# A nanobody against a Roseburia glycosyl hydrolase-like 10 domain

The surface this nanobody covers is a largely hydrophobic patch formed by an N-terminal helix and the strand that follows it, with a second helix at its edge. It belongs to the glycosyl hydrolase-like 10 domain-containing protein from Roseburia sp. AM59-24XD. All structures and changes in binding described here are computed, with nothing measured in the lab.

Target sequence: MINKMVQTIYSTVKKQDEKLLFGISPAGNIEYAESLGCDLATWLSEDGYIDYIVPQIYWSDQYRMGRKVTSLYTNRLNKWVNLNKNNTSMYIGLATYRAGTYSSSDLGWRRKNNNLVSQIKKEKAAGCDGFVLFSSSYMYHSRAAKEMKNYRNYIR

Starting nanobody: QVQLVESGGGLVQPGGSLRLSCAASGFTDSIAIMAWFRQAPGKEREGVSWLQFDGGIPTYVDSVKDRFTISRHNANNTVYLQMNMLKPEDTAIYYCAAFVLPPPDRFVILFIYWGQGTQVTVSS

Folding the sequences together gives this model.
């Protein structure tokens, strides 16, 4: 069912202008995205669905899962890269809105100001095509200032 | 604040009818598709029907064809699912979904938003 909706939208976009690139931004937890009807393996392997994908990998590499602190960003990034067997263009969605925030489970954002830089280095090393900051309104927020200073220094 | 609110669920006898509604509010970008999904106990969520807001013909899964009708209110972002000749197999939580396309530049990206669901129970 959702595959047919995606194909319909893809066709409509391409009929309007063949040069437009069509993509989808699913949840970064693959099992969760699939439970909502996203047939990610098909979209990444067959023509007529997407030109690119932007997984929302909105966790740090210091994430508390039960008793353990895990590298959740890296673990989920690797799962997406492994799923992408036909090298569909992949841009990683990053959580700028988490910069400088407190979370009892996502410890990296409160403890460090190099989360975005570290995440960008890892997606590049994994062979991804880039990243998308979610969202641009938080790039100038005072809470994010230290994180964004490190980000801007990195990308100059 | 983006919001999808389903209503109209309930308990009905086999052969009965219900009308679900989904009101969409807070969307600043164009909604391309409004859809109904359902999730029966112990099963994965499945699509039921969808409607393209640019004037496409409504689509239905085979199991509900000729019994369910999706429609929309012209003045707002509200869609309806008229469910007739209901069967026990139609028992599920019914979810509204909105497929949203922000204004394009070179890159067109699809966002999907979900409602919280409304329960439909068909039993004798």
């Amino acid at each position: 069912m959702i595959n047919k909706m995606v194909q319909t939208i893809y066709s409509t976009v391409k009929k309007q202008d063949e040069k437009l690139l069509f993509g989808i931004s699913p949840a970064g937890n693959i099992e969760y995205a699939e439970s909502l009807g996203c047939d990610l393996a098909t979209w990444l392997s067959e023509d007529g669905y997407i030109d690119y994908i932007v997984p929302q990998i909105y966790w740090s590499d210091q994430y508390r899962m039960g008793r353990k602190v895990t590298s959740l960003y890296t673990n989920r990034l690797n799962k997406w890269v492994n799923l992408n067997k036909n090298n569909t263009s992949m841009y990683i969605g990053l959580a700028t809105y988490r910069a400088g925030t407190y979370s009892s489970s996502d410890l990296g954002w409160r403890r460090k100001n190099n989360n975005l830089v570290s995440q960008i280095k890892k997606e590049k090393a994994a062979g991804c095509d880039g990243f998308v900051l979610f969202s641009s309104s938080y790039m100038y927020h005072s809470r994010a200032a230290k994180e964004m200073k490190n980000y801007r220094n990195y990308i100059r | 604040q983006v919001q999808l609110v389903e209503s109209g669920g309930g308990l009905v006898q086999p052969g009965g009818s219900l009308r679900l509604s989904c009101a969409a509010s807070g969307f600043t970008d164009s909604i391309a598709i409004m859809a109904w999904f359902r999730q029966a106990p112990g099963k994965e969520r499945e699509g039921v029907s969808w409607l393209q807001f640019d004037g496409g013909i409504p689509t239905y899964v085979d199991s509900v064809k000729d019994r369910f009708t999706i429609s929309r209110h012209n003045a707002n972002n509200t869609v309806y699912l008229q469910m007739n000749m209901l069967k026990p197999e139609d028992t599920a939580i019914y979810y509204c979904a909105a497929f949203v396309l922000p204004p394009p530049d070179r890159f067109v990206i699809l966002f999907i938003y979900w409602g919280q669901g409304t329960q439909v129970t068909v039993s004798s």

Residues are numbered sequentially along each chain, without an antibody numbering scheme. The binder's I33, A35, F37, W50, V61, F99 and L101 cover the target helix face made of M1, I2, M5 and I9. In CDR3, R106, V108 and L110 pair with the target strand through backbone hydrogen bonds to L21 and G23. Each candidate is made from, and compared with, the working design, the best one so far.

## CDR2 and the helix-facing surface

Candidate 1 makes the replacement G55D in CDR2, where the glycine has no lasting contact with the target. It ranks higher than the start and becomes the working design. The aspartate makes no lasting contact either, so the contacts do not explain the gain.

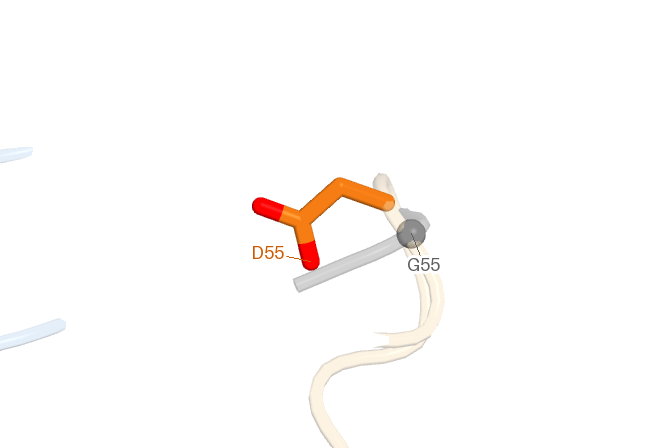
G55D is shown with no target residue near enough to draw; in close-ups the old side chain is gray, the new one orange and target residues blue. Only one of the repeated predictions is pictured each time, with dashes for its possible hydrogen bonds; the text follows the consensus of the predictions, so the two can differ.

Candidate 2 combines W50R and L110T. W50 rests on target M1, K4 and M5, while L110 sits against target I9, F22 and I24 and bonds through its backbone to G23 and S25. The pair is expected to hurt greatly and is dropped. No reliable binding pose emerges. Putting polar groups against both hydrophobic surfaces is a likely cause, though the two effects cannot be separated.

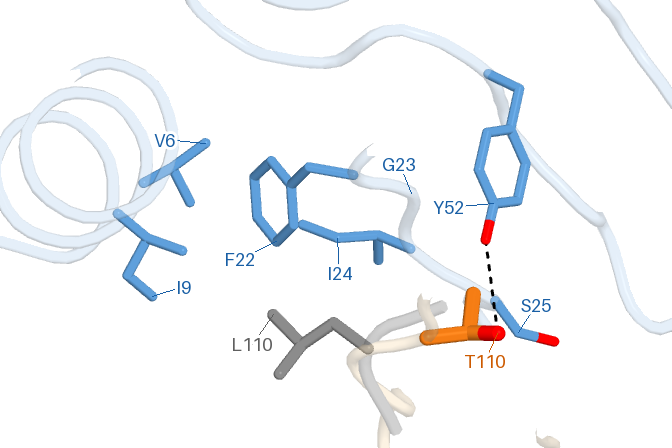
L110T is shown with target V6, I9, F22, I24 and their neighbours.

Candidate 3 carries Q52F and F111V, at positions that touch target T8 and S25 respectively. It is inferior by the score and is not kept. F52 still meets T8, but V111 loses its hold on S25. A phenyl ring may be a poor partner for the small, polar threonine, or valine may suit position 111 less well.

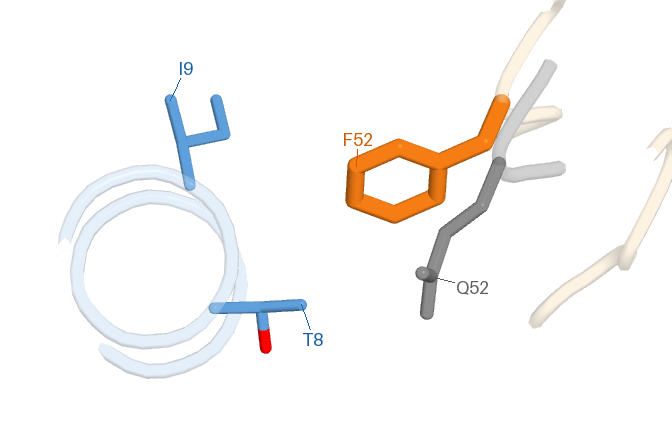
Q52F is shown beside target T8 and I9.

Candidate 4 brings I33V and F99I. I33 in CDR1 lies against target M5 and I9, and F99 in CDR3 covers those residues and I2. This candidate ranks lower, leaving the working design unchanged. V33 only grazes its partners, and I99 keeps just M5. Binder V61 also loses target M1, and binder L110 loses target I9. The smaller side chains probably leave the space around the helix underfilled.

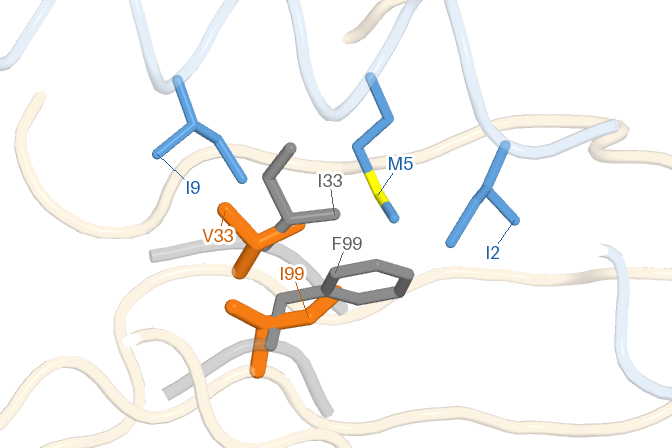
F99I and I33V are shown against target I2, M5 and I9.

Candidate 5 introduces Q52E, where the glutamine touches target T8, and F111H, where the phenylalanine touches target S25. Together they are expected to help, and both join G55D in the working design. E52 stays on T8, H111 has no persistent contact in this model, and binder V61 loses target M1. The contacts offer no clear explanation. Polar side chains close to the original size may suit these hydroxyl-bearing neighbours, but neither replacement can be credited alone.

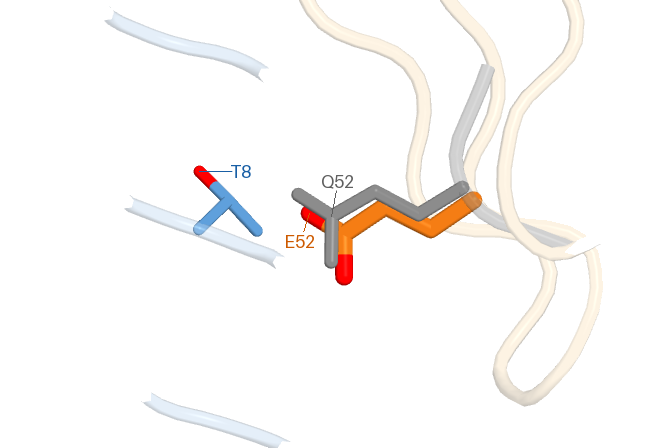
Q52E is shown next to target T8.

Candidate 6 pairs F99Y with L101F. F99 contacts target I2, M5 and I9, and L101 also leans on I9. By the score the result is far inferior, and it is set aside. The binder can no longer be placed with confidence. A plausible reading is that this snug, nonpolar region cannot take an added hydroxyl, a bulkier ring, or the two together.

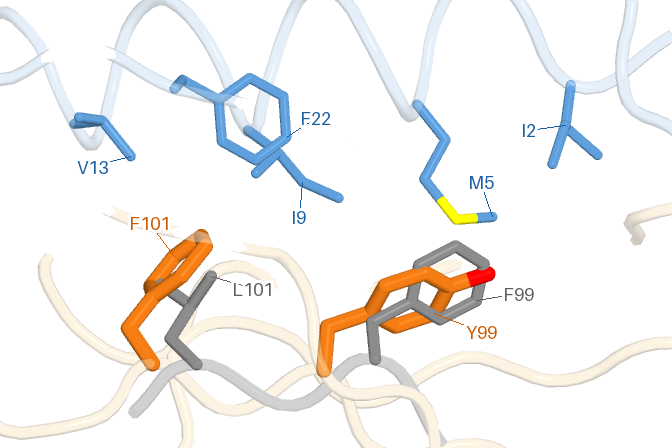
F99Y and L101F are shown with target I2, M5, I9, V13 and F22.

## The CDR3 strand and its flanks

Candidate 7 has the single replacement V108D. The valine nestles against target V13 and L20, and its backbone hydrogen-bonds to L21, G23 and Y52. The candidate ranks far lower, so valine stays. The prediction gives no dependable pose. Burying a carboxylate among hydrophobic residues is costly, and aspartate is a poor strand former, so both packing and backbone pairing probably suffer.

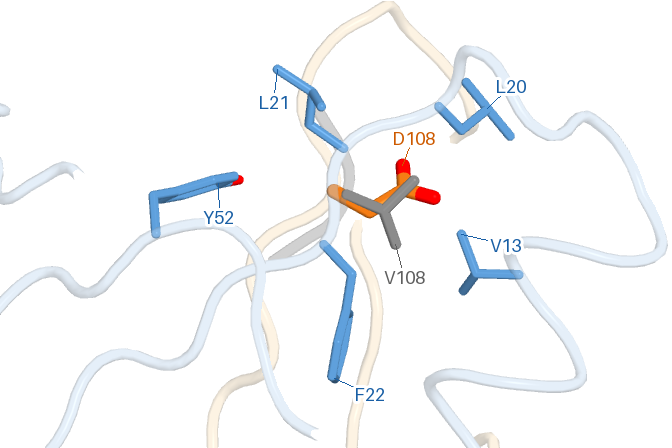
V108D is shown among target V13, L20, L21, F22 and Y52.

Candidate 8 combines D105G and I109V. D105 only brushes target L20, whereas I109 spans target I24, S25, Y52 and V54. The combination is expected to hurt and is not carried forward. G105 still brushes L20, and V109 touches G23 and I24 but no longer S25, Y52 or V54. Binder R45 gains a contact with target L36. The shorter reach of valine seems the likelier cause, although it is not isolated.

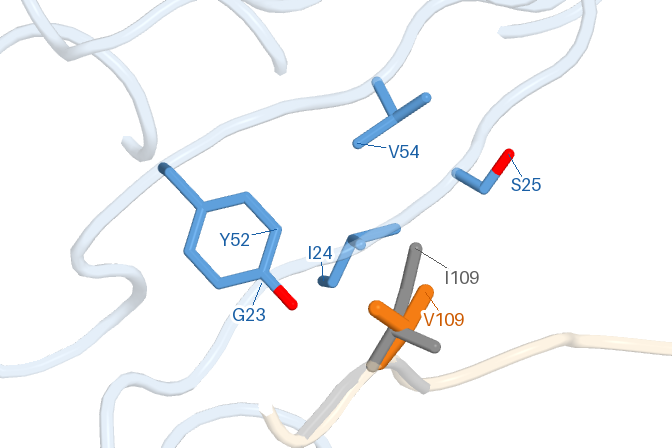
I109V is shown with target G23, I24, S25, Y52 and V54.

Candidate 9 makes I112V, at a residue in only light contact with target I2 and I24. It ranks lower, and isoleucine is retained. V112 has no regular target partner, while binder E44 now meets target S35, and binder R45 forms a backbone hydrogen bond with S35 and touches L36. The missing methyl group may help fill the space between helix and strand, and the new framework contacts apparently do not compensate.

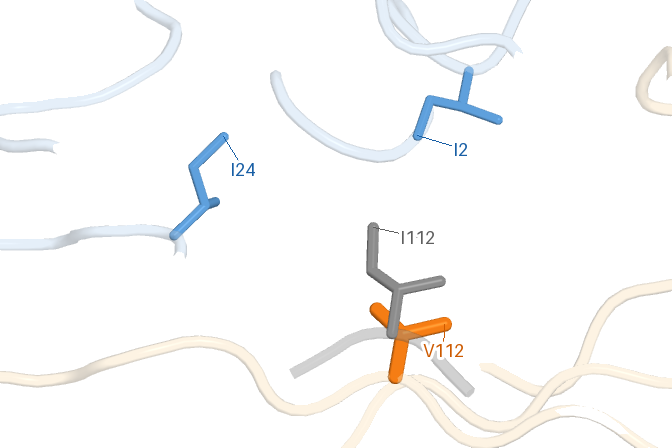
I112V is shown near target I2 and I24.

Candidate 10 carries V108K and L110F. Both original residues pair with the target strand, V108 setting its side chain against target V13 and L20, and L110 against I9, F22 and I24. The candidate is far inferior by the score and is discarded. No trustworthy complex is predicted. Lysine would bring charge into a nonpolar site and phenylalanine may crowd the adjoining one; either could be responsible.

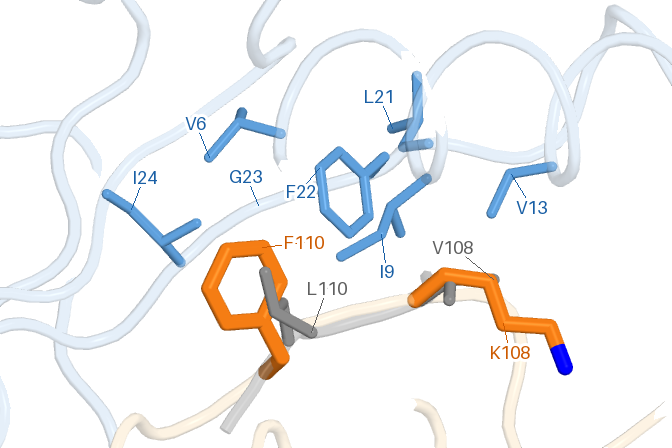
V108K and L110F are shown with target V6, I9, V13 and L21 through I24.

Candidate 11 tests L110E alone, changing the leucine that lies on target I9, F22 and I24 and bonds to the G23 backbone. This replacement is expected to hurt severely, and leucine stays. The pose becomes uncertain. The leucine appears to bridge the target's helix and strand in a hydrophobic pocket, where a charged group would be poorly solvated.

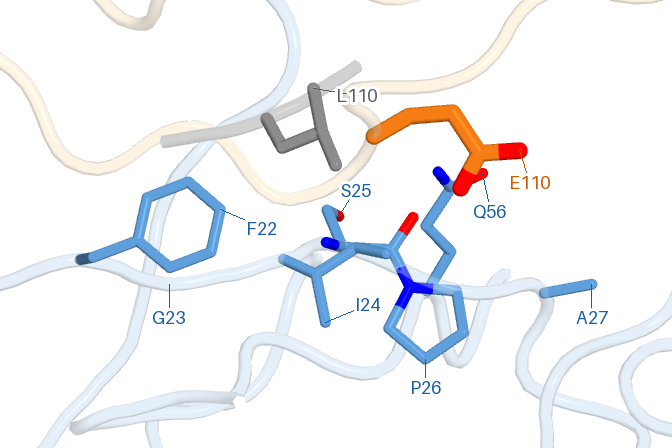
L110E, laid onto the earlier design's pose, is shown with target F22 through A27 and Q56.

Candidate 12 brings P104R and F107L. P104 touches target L20, and F107 lies across target L21 and Y52. The pair ranks lower and is left behind. R104 makes no sustained contact, L107 keeps both partners, and binder I109 adds target G23. Leucine may pack against the tyrosine less well than an aromatic ring does, though the lost L20 contact could also contribute.

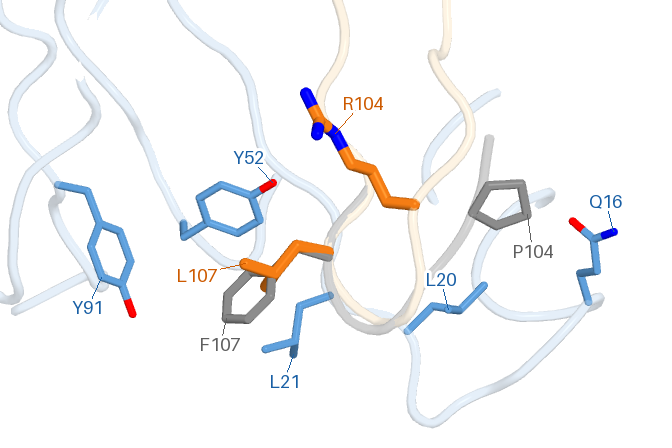
F107L and P104R are shown with target Q16, L20, L21, Y52 and Y91.

Candidate 13 changes adjacent residues with I109H and L110R. I109 covers target I24, S25, Y52 and V54, and L110 occupies the site lined by target I9, F22 and I24. It ranks far below the working design, which stands. The binder has no reliable placement. Arginine in the leucine's pocket probably meets the same difficulty as glutamate, and the histidine may add to it.

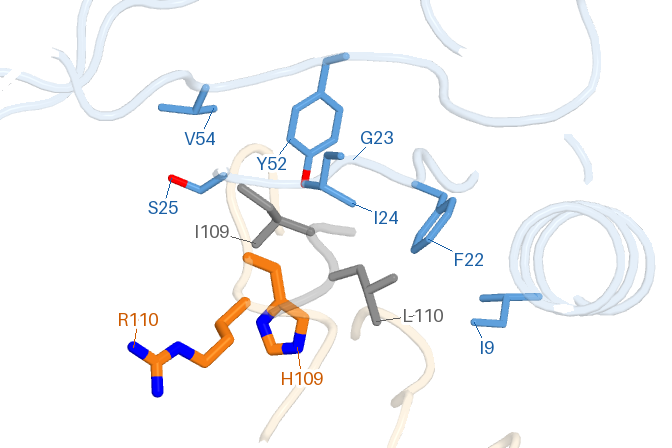
I109H and L110R are shown with target I9, F22 through S25, Y52 and V54.

## Around the CDR3 bend and the CDR2 rim

Candidate 14 replaces consecutive prolines through P102F and P103R. Neither proline is in regular contact with the target. The candidate is superior by the score, and both replacements enter the working design. R103 forms a hydrogen bond to target Q16, while F102 finds no stable partner. Binder F37 and W50 gain target M1, and L110 adds a backbone bond to target S25, although I109 loses target I24 and S25. The long arginine may help by reaching the polar end of the helix, and removing the prolines may let the loop settle differently. The separate contributions are unknown.

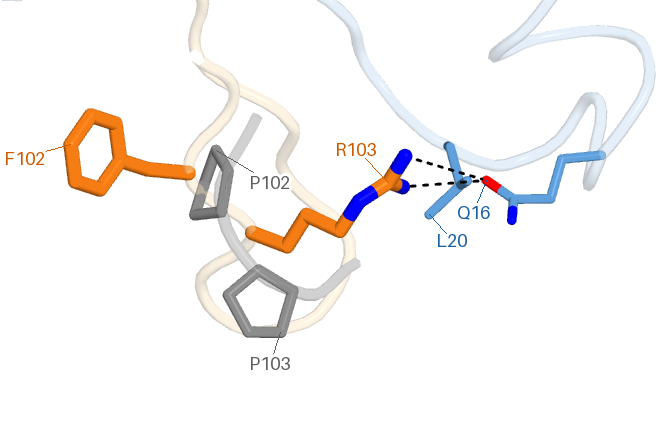
P103R and P102F are shown with target Q16 and L20.

Candidate 15 combines P104R and D105G, at positions that now have no persistent target contact. It ranks about level with the working design and is not adopted. R104 remains unengaged, and G105 skims target L20. Binder R103 trades its bond to target Q16 for contact with L20, and I109 regains target I24 and S25, while F37 loses target M1 and V108 loses target F22. These shifts may simply offset one another.

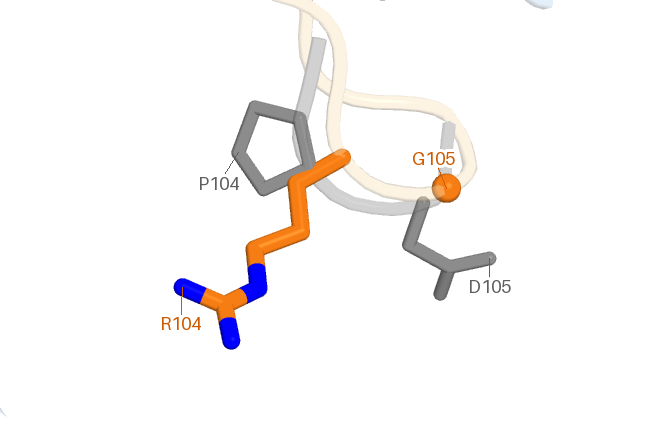
D105G and P104R are shown with no target residue close enough to draw.

Candidate 16 pairs I57T in CDR2 with D105G; neither original residue holds a contact with the target. The score is essentially unchanged, and the working design stays as it is. T57 has no lasting partner and G105 only grazes target L20, which suggests that both positions are peripheral.

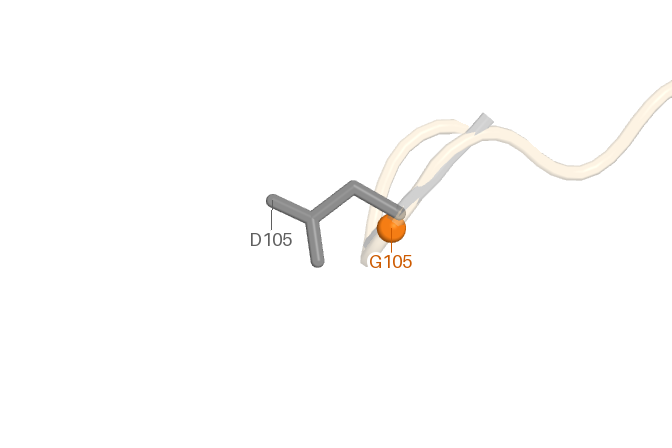
D105G is shown with no target residue in drawing range.

Candidate 17 carries R106L and V108F. R106 makes a backbone hydrogen bond with target L21, and V108 fits against target V13, L20 and F22 while bonding to L21, G23 and Y52. These replacements are expected to hurt, and neither is kept. F108 preserves the valine's contacts, but L106 loses the backbone bond and only brushes L20 and L21. Binder L101 gains target F22, while F37 loses target M1 and R103 its bond to target Q16. Position 108 seems to tolerate a large hydrophobic group better than a charge, yet that bulk, or the change at 106, may loosen the start of the strand pairing.

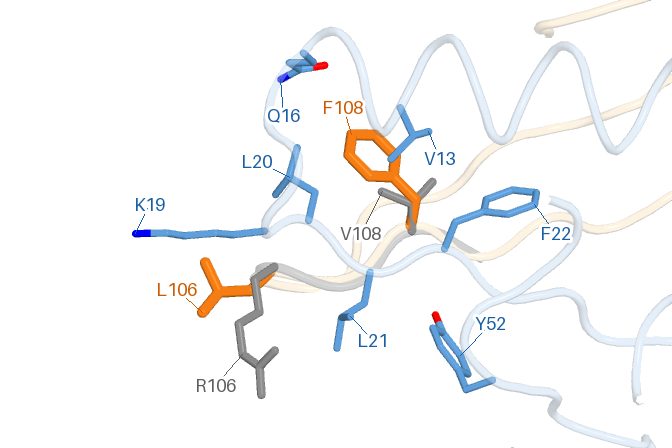
V108F and R106L are shown with target V13, Q16, K19 through F22 and Y52.

Candidate 18 makes I57T by itself, where the isoleucine has no sustained target contact. It is expected neither to help nor to hurt, and isoleucine remains. The threonine is equally unengaged, consistent with a position outside the interface.

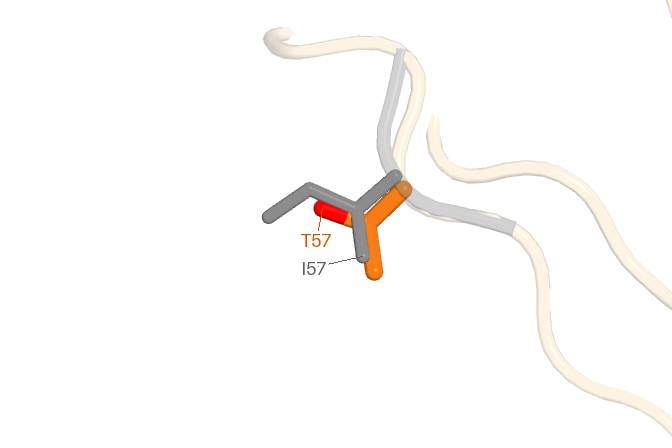
I57T is shown with no target residue near enough to appear.

## The whole interface

The best design overall is candidate 14, which carries G55D, Q52E, F111H, P102F and P103R. It ranks far higher than the start, and its interface is predicted with confidence.

Final nanobody: QVQLVESGGGLVQPGGSLRLSCAASGFTDSIAIMAWFRQAPGKEREGVSWLEFDDGIPTYVDSVKDRFTISRHNANNTVYLQMNMLKPEDTAIYYCAAFVLFRPDRFVILHIYWGQGTQVTVSS

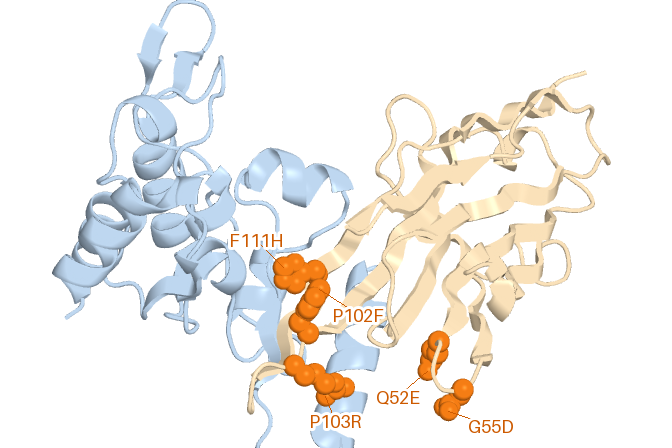
The final complex is shown with the target pale blue, the binder pale orange and side chains that differ from the start as orange spheres.

The predictions favor a binder that pairs CDR3 with the backbone of target L21, G23 and S25 and anchors it with aliphatic side chains. Binder V108 fits against target V13, L20 and F22, and binder L110 against target I9, F22 and I24. Alongside them, the favored designs keep aromatic F107 and full-length I109 on target Y52, as well as isoleucine at 112. The target helix is best covered by the binder's hydrophobic I33, F37, W50, F99 and L101, although F37 is never varied and the others change only in pairs.

At the rim, the predictions favor polar side chains: E52 by target T8, H111 touching target S25 in the final model, and R103 reaching target Q16, each introduced with another replacement. D55 is expected to help without a steady contact, and binder positions 57 and 105 appear tolerant. The clearest thing to avoid is charge at binder 108 or 110. Shortening the hydrophobic side chains, or adding bulk or polarity against the nonpolar face of the helix, also goes with weaker predicted binding.